Nanobody variants against a DUF3263 domain-containing protein

The target is a DUF3263 domain-containing protein from Actinomycetes, possibly a single domain of the full protein. Its site is mostly helical, with a pair of adjacent tryptophans among many charged residues, chiefly arginines and lysines. All structures and binding effects described here are computed, and none has been measured.

Target sequence: MTASPADSSGRPVAPSTGALGERGTHLLDFERAWWKYAGSKDEGIREQFGMSTTRYYQALNALLDDPAAMAYDALLVKRLRRERDRRQRERSARRLQGR

Starting nanobody (VHH): EVQLVESGGGLVQPGGSLRLSCAASGRTSSIRIMAWYRQAPGKGRELVAGIVDDGETDYADSVKGRFTISRDNAKNTLYLQMNSLRPEDTAVYYCAAWAEVPDGGGDGGYGYKLYWGQGTLVTVSS

The predicted pose of the binder on its target:
């Protein structure tokens, strides 16, 4: 998969199936299975994606809003969205308390 | 800080049953995943069963239909019911928990910290 179809005219508008790239499926598959290998999640992120945890979670959080992610694994995406939303509410609450 | 203490291991004959317990204490509200792993002599540590905080479970193929993982949230205790035990189930069984750490990145990332118990020995032998 080259990057050539990434511009504003290149994204498929067909049903969200098949629009999730290899990196997107890899991210979701890792989220489903990372704990099964008794390793550090942070080490797994470095090993499998070559990313800092900050960059990884930025990519994951953006992916969760992509309709293709929901089409790929709806139950996983719904759980991950709930976790993201809870963390965002907690951060927002701390900011208001700390000013 | 999470502490995990396993109990319930012992010597049992093939075909027998055992129930393992893992008592969690400390910051238990941050635990998102708990699991049982085992390590047989000369082998690496392998997943036996896990349970996610939404109740989803997963099992190693070798234990499906014989072992049942469950969690009592009121007691903060993880269980493993082991039925129809075989000699190849002989191992030290470890409780594991992944807990959220609140000091993740400023962009909404959260880390997980993995905690292990000290293990409980299960021996299946006549």

Numbering runs sequentially along each chain and follows no antibody scheme. Each variant is built on and compared with the template, the best design so far, which at first is the starting nanobody.

E100Y/Y110W changes the binder's CDR3, where Glu100 forms salt bridges with target Arg86 and Arg87, and Tyr110 rests on Arg87 while its backbone hydrogen-bonds to target Tyr57. Where these mutations are made, predicted affinity is preserved, and the template stays. Tyr100 lies against target Arg87 and Glu90, and Trp110 spreads over target Tyr57, Asn61, Leu64, Glu83 and Arg84. The wider contact may offset the lost salt bridges.

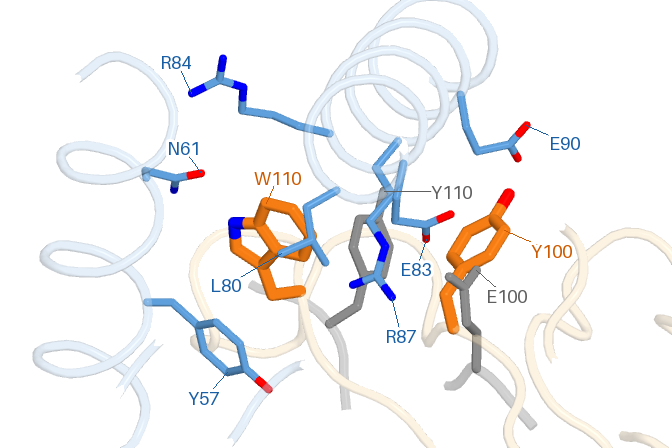
E100Y/Y110W, with old side chains in gray, new ones in orange, and target residues including Tyr57, Asn61, Arg87 and Glu90 in blue. Throughout, dashed lines are the polar contacts of just the one model drawn; a bond that most other predictions lack is treated as absent in the text.

W98Y/D107R alters CDR3's Trp98, which sits against target Trp34 and Trp35, and Asp107, which touches target Thr54. Predicted binding after the pair: about unchanged, so neither is kept. Tyr98 still meets both tryptophans and hydrogen-bonds to the Trp35 backbone, while Arg107 pairs with target Asp42. A smaller aromatic ring seems acceptable at 98, at least in this combination.

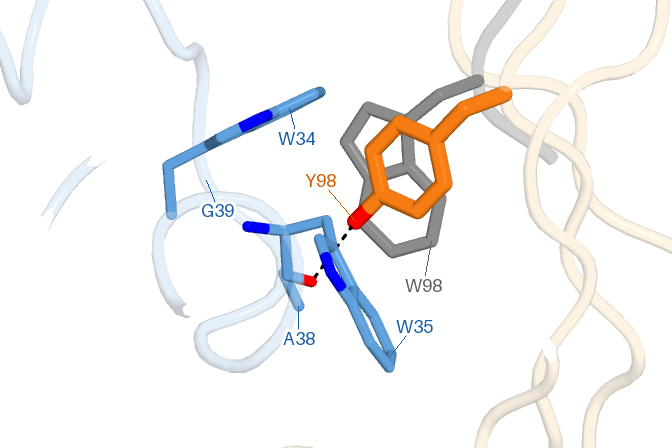
W98Y beside target Trp34, Trp35, Ala38 and Gly39.

G50F puts a ring on CDR2's Gly50, which only grazes target Trp35. With G50F installed, the nanobody is expected to be an inferior binder, and the mutation is dropped. No reliable bound structure emerges, but there may be too little room for a large side chain beside the tryptophan.

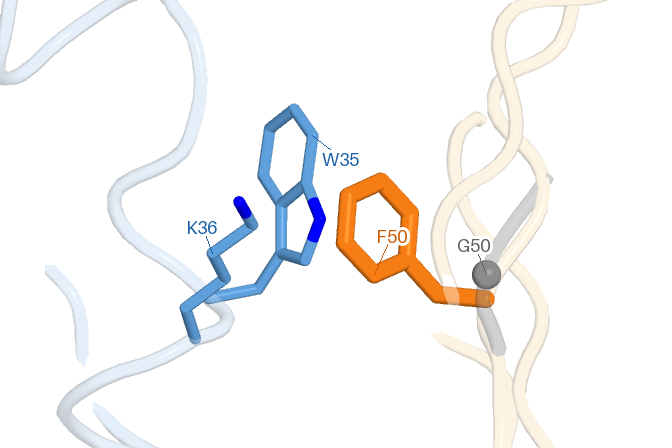
G50F beside target Trp35 and Lys36.

W98Y/G109L again changes the binder residue facing target Trp34 and Trp35, along with CDR3's Gly109, which brushes target Tyr57. Per the calculation, the pair appears to compromise binding and is set aside. Its placement on the target is uncertain. Because Tyr98 is tolerated alongside Arg107, suspicion falls on Leu109, which could crowd or stiffen the loop, though it is not tested alone.

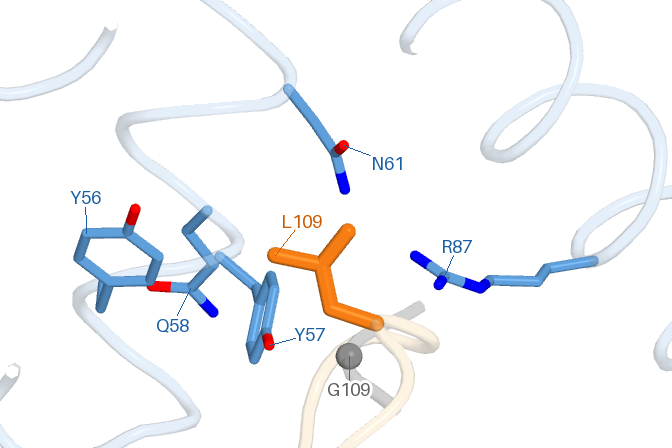
G109L laid onto the template's pose, near target Tyr56, Tyr57, Gln58, Asn61 and Arg87.

Y112R replaces CDR3's Tyr112, whose ring lies against target Trp34 and Lys41. Where Y112R is made, predicted affinity slips, and the template stands. There is no trustworthy pose to inspect. Losing the ring and placing a positive charge near Lys41 are both plausible costs.

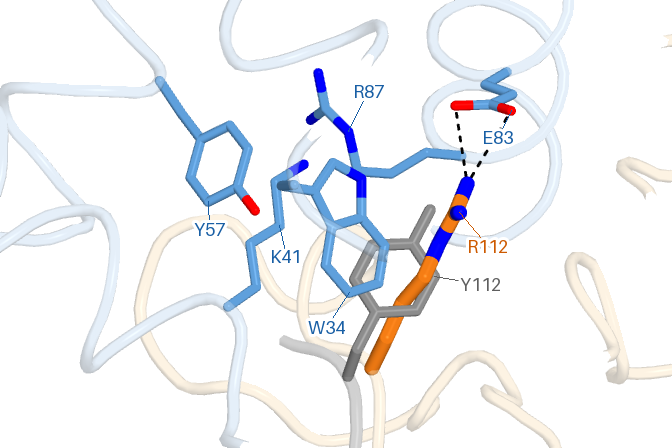
Y112R among target Trp34, Lys41, Tyr57, Glu83 and Arg87.

W98V/D107Y puts valine where binder Trp98 meets the target's tryptophan pair, and tyrosine where Asp107 meets target Thr54. Modelled binding after these mutations: reduced, and both are discarded. The complex cannot be modelled with confidence. Valine may be too short to cover the tryptophans, although Tyr107 could also contribute.

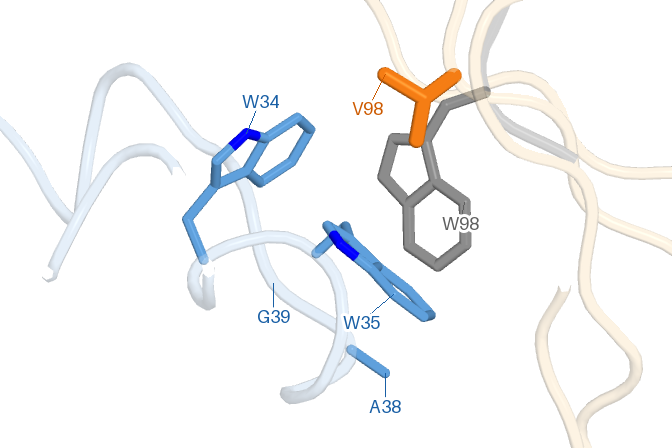
W98V beside target Trp34, Trp35, Ala38 and Gly39.

Y112F removes just the hydroxyl from the binder ring that contacts target Trp34 and Lys41. With Y112F installed, the nanobody is predicted to be a superior binder, and it becomes the template. Phe112 keeps the same partners, which suggests the ring is enough for this packing. The contacts do not explain the gain itself.

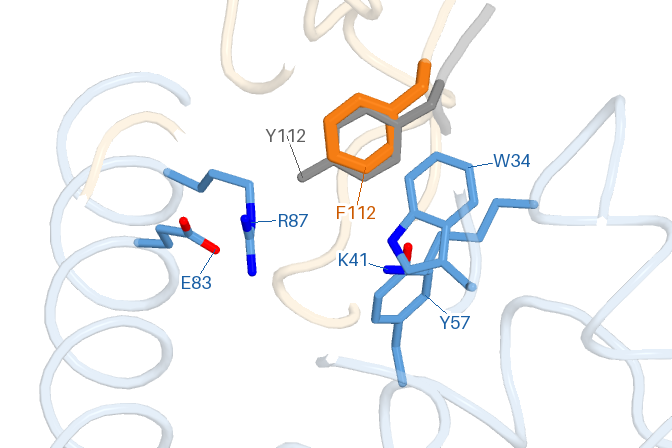
Y112F among target Trp34, Lys41, Tyr57, Glu83 and Arg87.

D54I/G109K changes CDR2's Asp54, now salt-bridged to target Arg79, and CDR3's Gly109, in glancing contact with target Tyr57 and Arg91. Per the prediction, the pair appears to be neutral and is not carried forward. Ile54 leans on target Arg82, and Lys109 only skims the surface. New salt bridges, from binder Asp53 to target Arg82 and binder Arg32 to target Glu90, may compensate for the one removed.

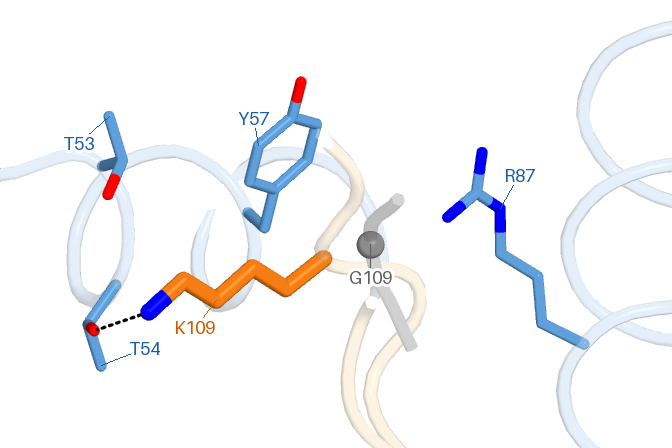
G109K near target Thr53, Thr54, Tyr57 and Arg87.

G50I places a branched side chain where binder Gly50 lightly touches target Trp35. Where G50I is made, computed affinity falls steeply, and glycine stays. No dependable pose is found. Taken with G50F, this suggests that bulk here obstructs the approach of Trp35 or disturbs the shape of CDR2.

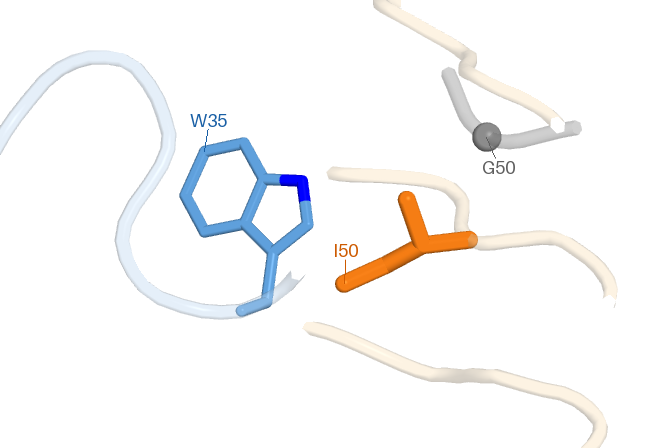
G50I beside target Trp35.

E56G/D58V removes two acids from CDR2: Glu56, which scarcely reaches the target's Arg32, and Asp58, which forms a salt bridge with target Lys36. Predicted binding after the pair: reduced, leaving the template in place. Gly56 has no stable partner, Val58 rests on target Trp35 and Lys36, and binder Val52 loses touch with target Arg79. The missing charge pair is a likely cost, though the two mutations are not separated.

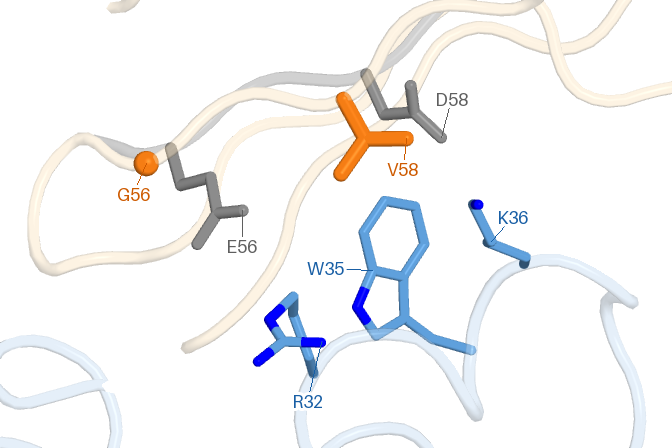
E56G/D58V with target Arg32, Trp35 and Lys36.

V52F enlarges CDR2's Val52, which in this template lies against target Arg79. With V52F installed, the model gives a superior binder, and this variant is the new template. Phe52 reaches both target Trp35 and Arg79, and binder Glu56 gains a salt bridge to Arg79. The longer side chain probably fills space that valine leaves open.

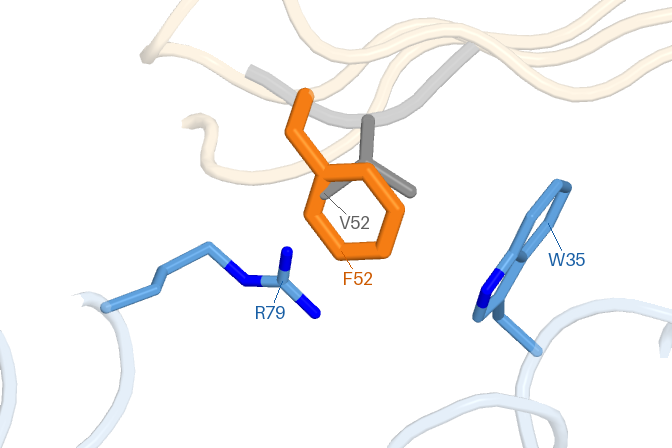
V52F with target Trp35 and Arg79.

F52R exchanges that ring, with its contacts to target Trp35 and Arg79, for a long cationic side chain. Per the calculation, F52R appears to be neutral, and Phe52 is retained. Arg52 lies along Arg79 despite their like charges, while its contact with Trp35 and the binder's Glu56 salt bridge are gone. The contacts do not account for this tolerance, though reach may matter more here than aromaticity.

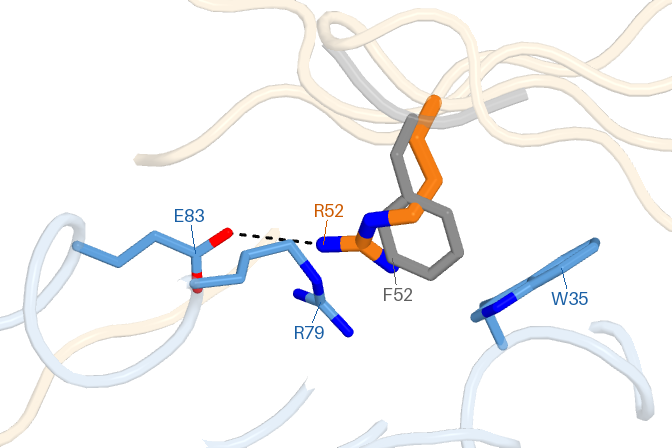
F52R with target Trp35, Arg79 and Glu83.

D58I changes only binder Asp58, which touches target Trp35 and pairs with target Lys36. Where D58I is made, predicted affinity drops, so aspartate stays. Ile58 contacts both residues but cannot balance the lysine's charge. This agrees with the Val58 variant and suggests that hydrophobic contact is a poor substitute for this salt bridge.

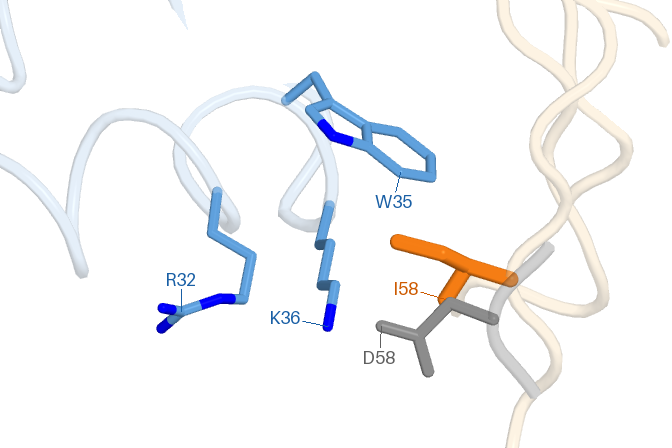
D58I with target Arg32, Trp35 and Lys36.

G111T/F112Y gives a side chain to CDR3's Gly111, which has no lasting target contact, and returns the hydroxyl to Phe112, against target Trp34 and Lys41. Predicted binding after the pair: improved, and both enter the template. Thr111 hydrogen-bonds to target Asp42, Tyr112 keeps the ring's contacts, and binder Tyr110 gains a hydrogen bond to target Arg87. Since tyrosine ranks below phenylalanine at 112 in the earlier comparison, Thr111 is the likelier source of the gain, but the mutations may act together.

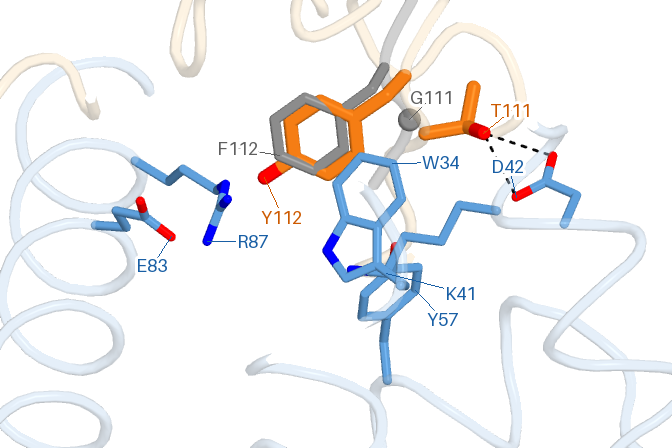
G111T/F112Y among target Trp34, Lys41, Asp42, Tyr57 and Arg87.

W98F/T111N changes binder Trp98, now touching target Trp34, Trp35 and Ala38, and Thr111, the partner of target Asp42. With both installed, the nanobody is expected to bind better, and it takes over as template. Phe98 holds the tryptophans but leaves Ala38, while Asn111 nestles against Asp42 and hydrogen-bonds to its side chain and backbone. Elsewhere, binder Arg32 pairs with target Glu90, and binder Ile33 and Tyr110 lose their Trp34 contact and Arg87 hydrogen bond, respectively. The amide's fuller grip may help, but neither mutation can be credited alone.

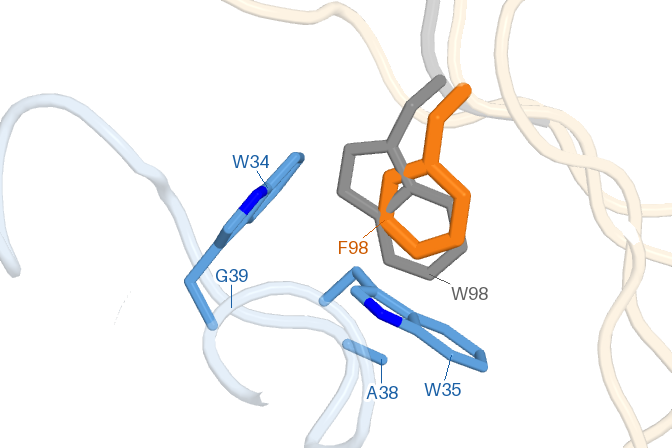
W98F beside target Trp34, Trp35, Ala38 and Gly39.

Y110F/N111S trims binder Tyr110, which lies on target Tyr57 and Arg87 and hydrogen-bonds to Arg91, and Asn111, which grips target Asp42. Per the prediction, the pair appears to compromise binding and is not adopted. Phe110 keeps its packing without the bond to Arg91. Ser111 still bonds to the Asp42 side chain but no longer to its backbone, and binder Asp103 loses a hydrogen bond to target Thr53. Any of these polar losses could contribute.

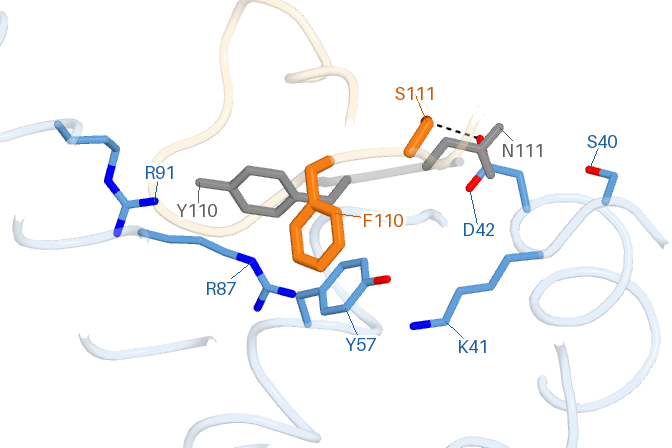
Y110F/N111S among target Lys41, Asp42, Tyr57, Arg87 and Arg91.

The best design overall is the template left by W98F/T111N. It differs from the start by V52F/W98F/G111N, with position 112 back at tyrosine. It is predicted to bind far better than the start, and its interface is modelled with confidence.

Final sequence: EVQLVESGGGLVQPGGSLRLSCAASGRTSSIRIMAWYRQAPGKGRELVAGIFDDGETDYADSVKGRFTISRDNAKNTLYLQMNSLRPEDTAVYYCAAFAEVPDGGGDGGYNYKLYWGQGTLVTVSS

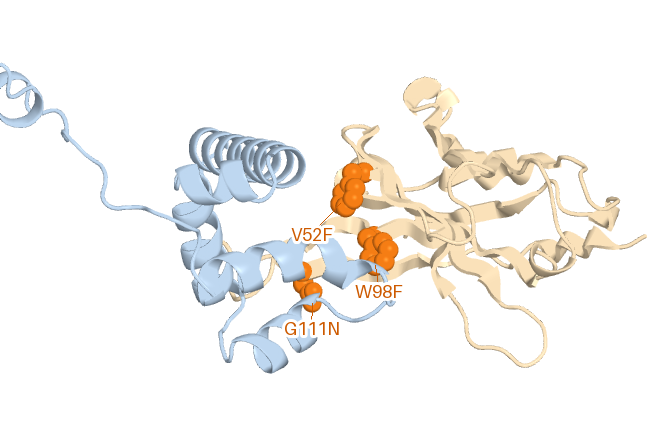
The whole final complex, with the target in pale blue, the binder in pale orange and the side chains that differ from the start as orange spheres.

The predictions favor a binder that surrounds target Trp34 and Trp35 with aromatic rings at 98 and 112 and a long side chain at 52, where phenylalanine spans Trp35 and Arg79. Binder Ile33, Tyr37 and Leu47 also meet this patch, though none is varied. Around it, the predictions favor matched polar groups on the binder: Asp58 for target Lys36, Asn111 for target Asp42, and Tyr110 with its ring on target Tyr57 and Arg87 and a hydrogen bond to Arg91. The evidence at 98, 110 and 111 comes only from paired mutations. Binder Asp54, Glu56 and Glu100 complement the target's arginine-rich helix, but their salt bridges seem individually dispensable when other contacts shift.

The predictions argue against bulk at binder position 50, a branched hydrophobic residue at 58 and arginine at 112. Less certainly, they also disfavor valine at 98, leucine at 109, and trimming the polar groups at 110 and 111 together.